How does a small protein grip a surface where acidic side chains surround an exposed strand edge and a patch of aromatic rings? Charged groups are costly to strip of water, backbone groups need precisely placed partners, and rings have shapes to be matched. This is the problem posed by a site on a DUF600 domain-containing protein from Gammaproteobacteria.

The target sequence is: MEKTVDELYHEIAQGIVDAIDGEWQSAEVNFEYTGDSGEFDCVYVKEGGEQNLDFDVEFPTYKAFKAIHEITTEGGSNPWNRAKFVLERSGKFSIDFEWDQQLEDEIKANS

The starting design, an 86-residue minibinder, is: MKSTIFVDIENSERLLKMLKEKSKRPEWKKVKELTIILKINKPEDIKKVPKVKRRLYRELKKVYPKVDVKLEYSDYALLKLLEENQ

Predicted structure:
Amino acid sequence: MEKTVDELYHEIAQGIVDAIDGEWQSAEVNFEYTGDSGEFDCVYVKEGGEQNLDFDVEFPTYKAFKAIHEITTEGGSNPWNRAKFVLERSGKFSIDFEWDQQLEDEIKANS
Amino acid sequence: MKSTIFVDIENSERLLKMLKEKSKRPEWKKVKELTIILKINKPEDIKKVPKVKRRLYRELKKVYPKVDVKLEYSDYALLKLLEENQ
């Protein structure tokens, strides 16, 4: 049974919660996807205001982003190769997709 | 800044070429740690891991000498597949 985009967002949020030790206010996962690889830059803000603390995501989170990419880019109408997922401690989240043409040009030049 | 990359082991050479191009960008001077996780999709590819790790480390340290480069592998997808077939 295929997962919905909403289920995949929940999995990403759960992965973030599982990855951060202690109390935190917000977390940001930046994802760059080439089709062959995915690059993560993950930072969070600690409860008390300390910012830009690094955290790691695990393979299930990468799998979730790959599945979202497959679903959201089906048919070619909404391409993206960058995503930003922001989770607040309250449970509110947002996701934003971006097309980086320079990245696409580099992928094709090195394929 | 810390960057983590997941890549299928069969695509490691394309990743290396791309990272060499990225090393020319000023935003990559901010990266202090780079972790690369090699995804294994076939049991026979596990034997390739030591050679691929050595090649990636050697080549990446040439272009990112001040970056702490860590190389790992993950057989999560392979283990998941084997569980489904039991």

All structures and outcomes here are computed, and none is measured in an experiment. Each variant is compared with the parent sequence, the best design so far, and its mutation is carried forward only if predicted binding improves.

What happens with K2->Y, near the beginning of the binder's first strand? Predicted binding is reduced. Lysine lies against target D54 and forms a salt bridge with target D56. Tyrosine keeps the contact with D54 but has no positive charge to offer D56, which probably explains the loss.

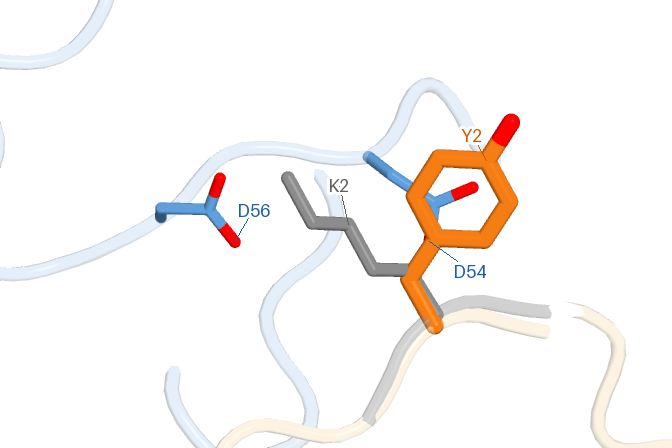
K2->Y beside target D54 and D56, with the old side chain gray, the new one orange and target residues blue. In every panel, a dashed line is a polar contact in that particular model; the discussion ignores those that don't recur across predictions.

Farther along that strand, how does the larger ring of F6->W fare? The variant is predicted to bind more weakly. Phenylalanine nestles among target F40, E58, F59 and Y62, while its backbone hydrogen-bonds to that of target G38. Tryptophan retains the bond and the aromatic neighbours but loses E58, suggesting that its shape fits less well.

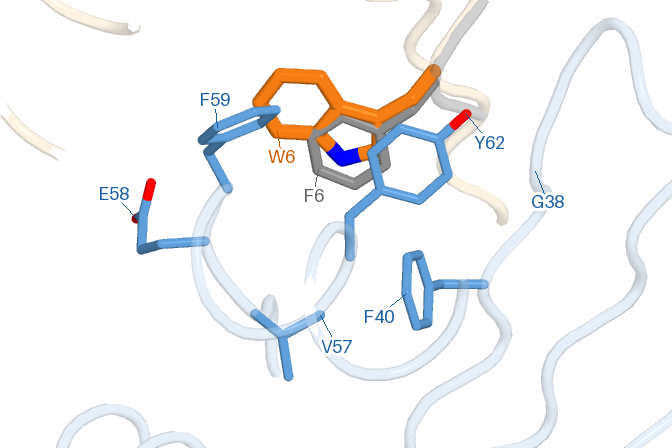
F6->W among target G38, F40, E58, F59 and Y62.

What does R14->Y do in the binder's first helix? Predicted affinity decreases sharply. Arginine forms a salt bridge with target D36, whereas the tyrosine variant cannot be placed reliably on the target. There are therefore no new contacts from which to explain the size of the loss.

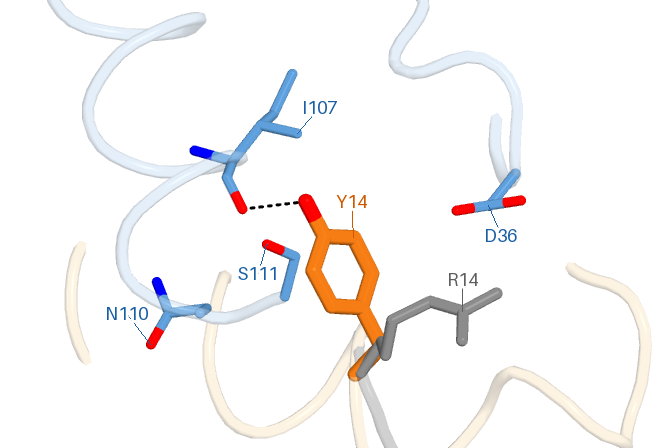
R14->Y with target D36, I107, N110 and S111.

And if the mutation there is R14->P? It is predicted to be damaging. The salt bridge to target D36 disappears, and proline finds no lasting contact in its place. Proline also lacks the backbone hydrogen that helices use for bonding, so it may disturb the binder's local shape.

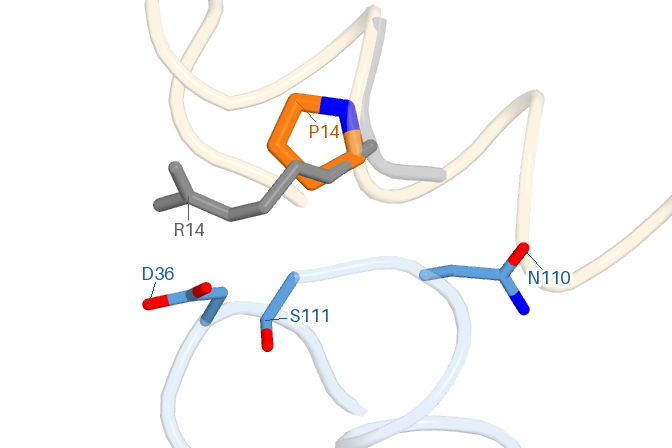
R14->P with target D36, N110 and S111.

How does the same helix respond to K22->Y? Predicted binding is reduced. Lysine pairs its charge with both E32 and E39 of the target. Tyrosine instead hydrogen-bonds to E32 and rests against target E106. Binder R25 also ceases to sit near the like-charged target R82, but these changes apparently fail to repay the lost salt bridges.

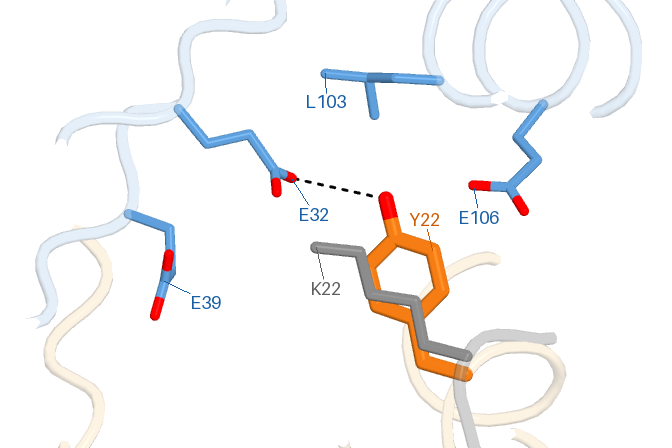
K22->Y near target E32, E39, L103 and E106.

What follows from N11->A, in the loop before that helix? Predicted affinity increases, and this variant becomes the parent sequence. Alanine gives up asparagine's hydrogen bond to target D36 while still touching that residue. Meanwhile, binder D8 gains a bond between its backbone and that of D36, and binder M18 reaches target E106. The smaller side chain may let the strand pairing extend.

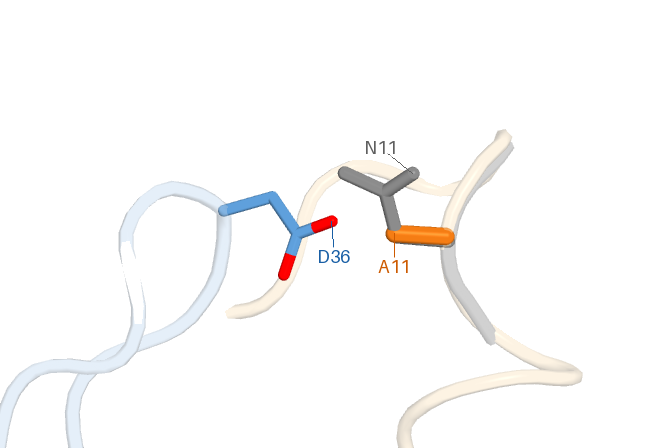
N11->A next to target D36.

With A11 in place, what is the effect of R14->L? Predicted binding is essentially unchanged. Leucine keeps arginine's contact with target N110 but loses the salt bridge to target D36, which now lies near the like-charged binder D8. Binder T4 gains a hydrogen bond to target D56. The bridge thus appears dispensable in this setting, though the parent sequence keeps R14.

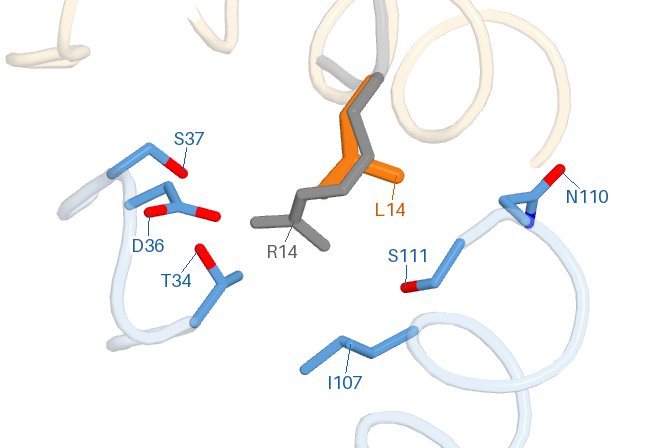
R14->L with target T34, D36, I107 and N110.

How does R14->P behave on this parent sequence? The variant is predicted to bind more weakly. Proline only grazes target N110, and target D36 loses its salt bridge and has binder D8 close by. Leucine tolerates the same change in charge, so the poorer contact or proline's backbone constraint is the likelier cause.

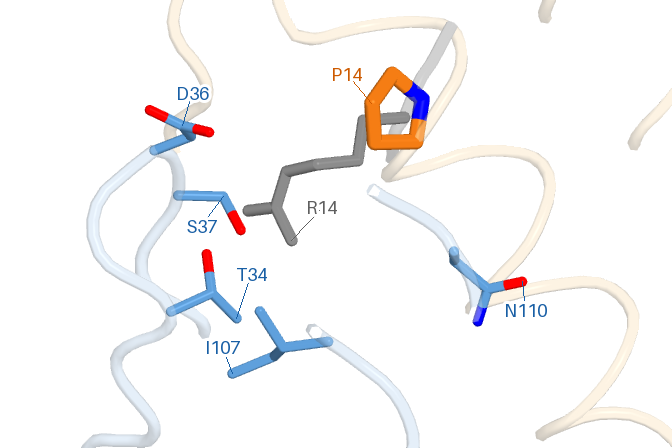
R14->P with target T34, D36, S37, I107 and N110.

On the binder's second strand, what comes of K39->V? The mutation is predicted to be advantageous and joins A11 in the parent sequence. Both side chains touch target F59, but lysine also brings its positive charge near target K66. Valine suits a strand and plausibly helps by keeping the nonpolar contact without the repulsion. Binder T4 also gains a hydrogen bond to target D56.

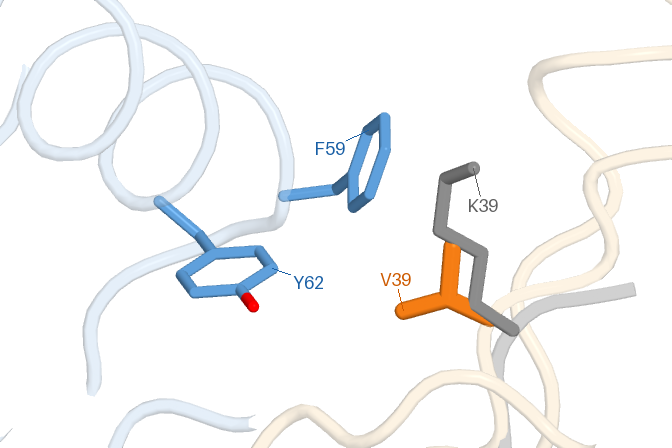
K39->V beside target F59 and Y62.

Back in the first helix, does K17->H make a difference? Predicted affinity stays about level, so lysine remains. Where lysine just brushes target N110, histidine lies against it and forms a hydrogen bond. An exposed hydrogen bond may earn little because it replaces similar bonds with water.

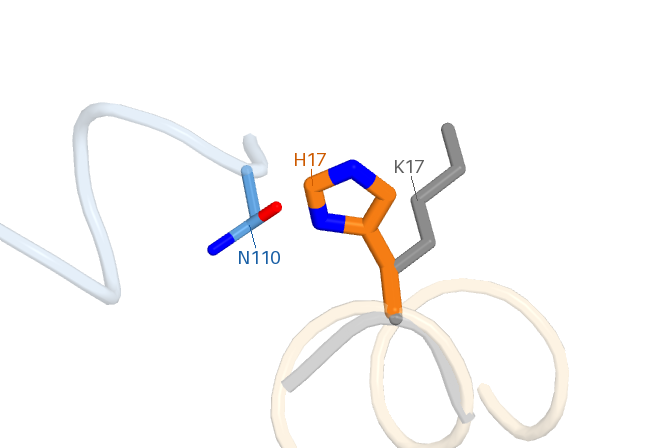
K17->H next to target N110.

What about exchanging one basic residue for another with K2->R? This is predicted to be tolerated, without a gain. Arginine preserves the contact with target D54 and the salt bridge with target D56, although it fits less closely against D56 and binder T4 loses its hydrogen bond there. Set beside the tyrosine variant, this suggests that charge is the useful property.

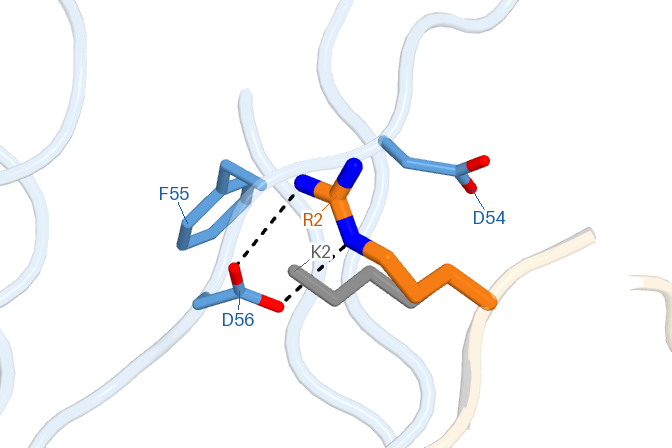
K2->R with target D54, F55 and D56.

What does a positive charge do farther along the strand, with F6->K? Predicted binding is greatly reduced. Phenylalanine sits against target F40, E58, F59 and Y62, but with lysine no dependable bound arrangement emerges. A reasonable inference is that losing the ring and placing a charge among aromatic side chains is too costly, even with E58 nearby.

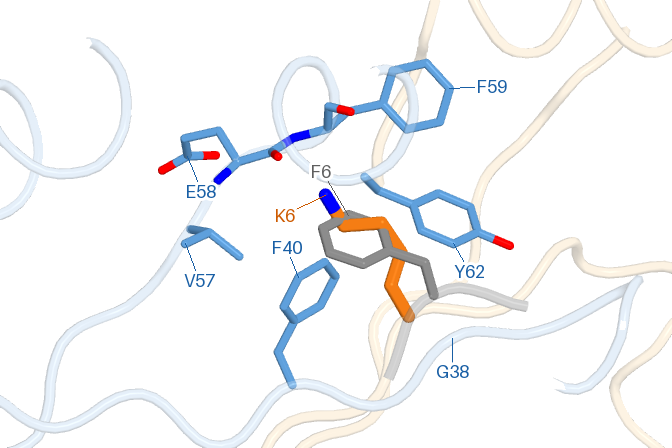
F6->K laid onto the parent's pose, with target G38, F40, E58, F59 and Y62.

Now that the parent sequence includes V39, how does R14->L compare? Predicted binding is again about the same, and arginine stays. Here arginine hydrogen-bonds to the backbone of target T34, bridges to D36 and touches N110. Leucine retains only the N110 contact, and binder D8 lies near target D36, so arginine's polar contacts seem to bring little net benefit.

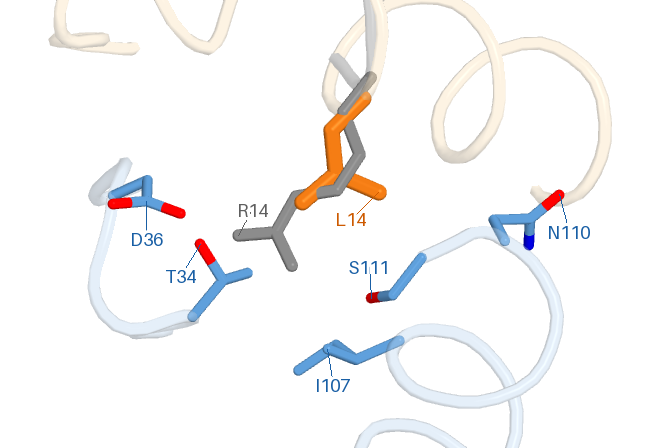
R14->L near target T34, D36, I107, N110 and S111.

And R14->Y on this same parent sequence? Predicted affinity decreases. Tyrosine trades the bonds to target T34 and D36 for a hydrogen bond to the backbone of target I107, and lies along I107, N110 and S111. Binder D8 again sits near target D36, as it does with leucine. The contacts do not explain why tyrosine fares worse, though its rigid bulk may matter.

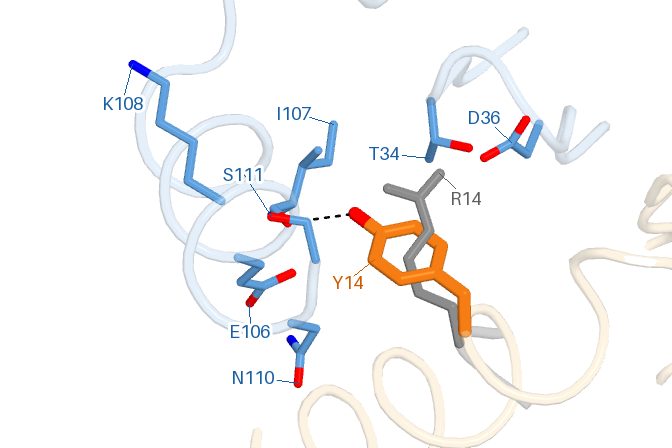
R14->Y with target T34, D36, I107, N110 and S111.

Does removing a charge from the first helix with K17->M change anything? The mutation is predicted to be tolerated but brings no advantage. Methionine, like lysine, makes only glancing contact with target N110. Together with the histidine variant, this suggests that little depends on binder position 17.

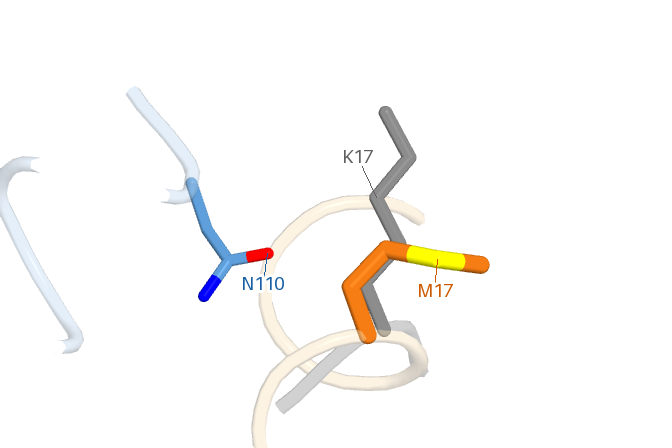
K17->M beside target N110.

What is the result of S74->V on the binder's third strand? The variant is predicted to bind more tightly, and V74 is carried forward with A11 and V39. Serine scarcely reaches target F59, whereas valine settles against the ring, probably covering more nonpolar surface. Elsewhere, binder Y76 exchanges its contact with target P60 for one with K63, and binder M18 loses touch with target T34.

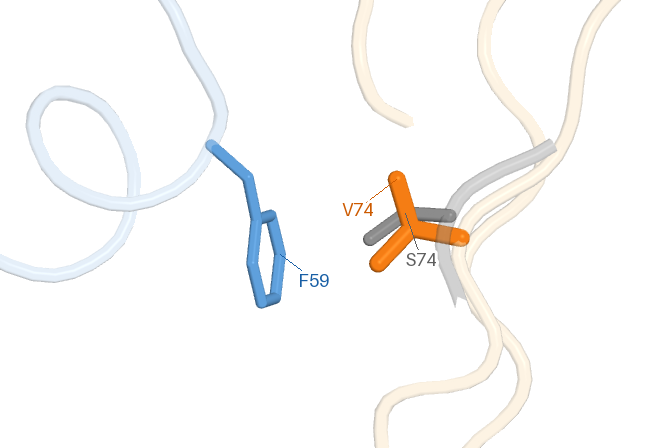
S74->V next to target F59.

How does a neutral, polar side chain fare in the first strand, with F6->Q? It is predicted to be severely damaging. Glutamine keeps the backbone bond to target G38 and still touches F59 and Y62, but loses F40 and E58. Binder S3 gains a hydrogen bond to target E39, while binder K2 fits less closely against target D56. Backbone pairing apparently cannot compensate for the missing phenyl ring.

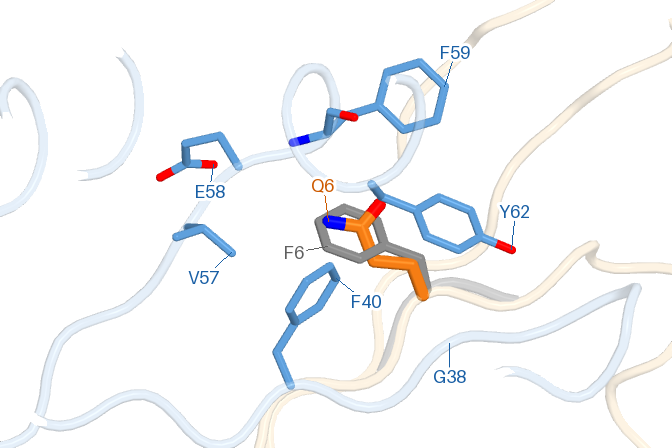
F6->Q among target G38, F40, E58, F59 and Y62.

What does the extra carbon of V39->I do on the second strand? Predicted binding is effectively unchanged, so valine stays. Isoleucine maintains the contact with target F59 and also reaches target Y62. Either branched nonpolar side chain seems adequate here, and the added contact brings no evident reward.

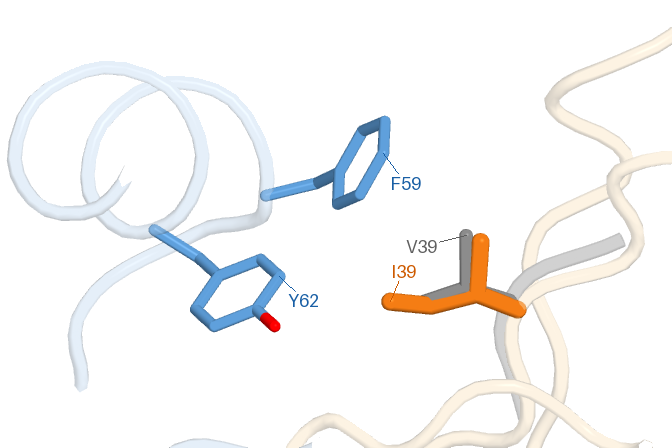
V39->I beside target F59 and Y62.

With V74 present, what does K2->R do? Predicted affinity holds steady, and lysine is retained. As before, arginine touches target D54 and bridges to target D56, while the closer fit against D56 and the hydrogen bond from binder T4 are lost. The two basic residues appear interchangeable at this position.

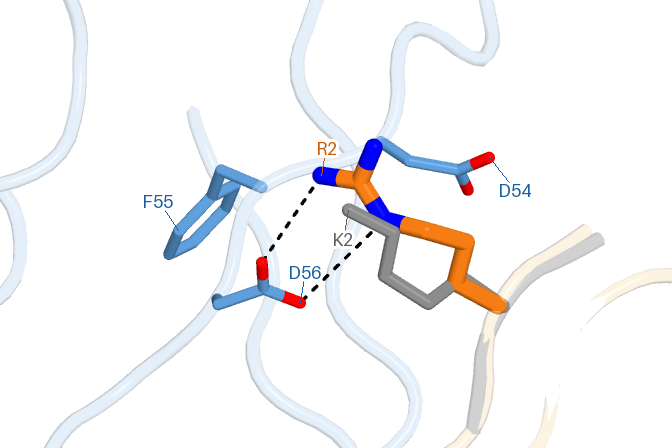
K2->R near target D54, F55 and D56.

The best design overall carries N11->A + K39->V + S74->V. Its interface is modelled with confidence, and its predicted binding is greatly improved over the start.

Its sequence is: MKSTIFVDIEASERLLKMLKEKSKRPEWKKVKELTIILVINKPEDIKKVPKVKRRLYRELKKVYPKVDVKLEYVDYALLKLLEENQ

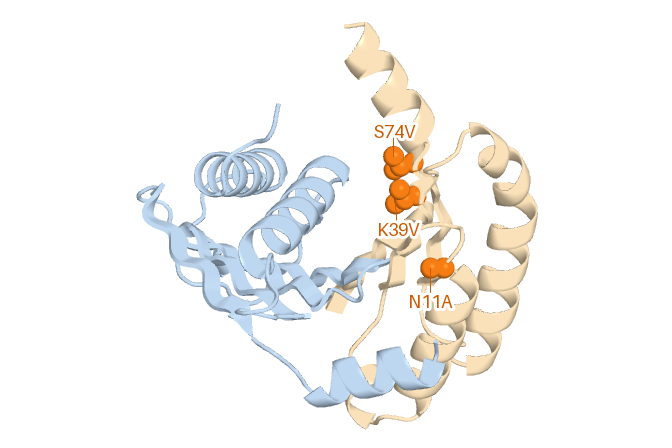
The whole final complex, with the target pale blue, the binder pale orange and side chains that differ from the start as orange spheres.

What, then, does this target want from a binder? The predictions favor a strand that pairs backbone to backbone with the target, through binder T4, F6 and D8 opposite target F40, G38 and D36. A small alanine at position 11 appears to help complete that pairing. At position 6 they strongly favor phenylalanine against target F40, F59 and Y62, with tryptophan poorer and lysine or glutamine far poorer. Target F59 is best flanked by branched nonpolar side chains, valine or isoleucine at binder position 39 and valine at 74, avoiding a positive charge near target K66.

Around this core, the predictions favor lysine or arginine at binder position 2 for target D56, and lysine at 22 for target E32 and E39. Tyrosine is a poor substitute at either. Binder position 14 accepts arginine or leucine but disfavors proline and tyrosine, while position 17 accepts lysine, histidine or methionine alike.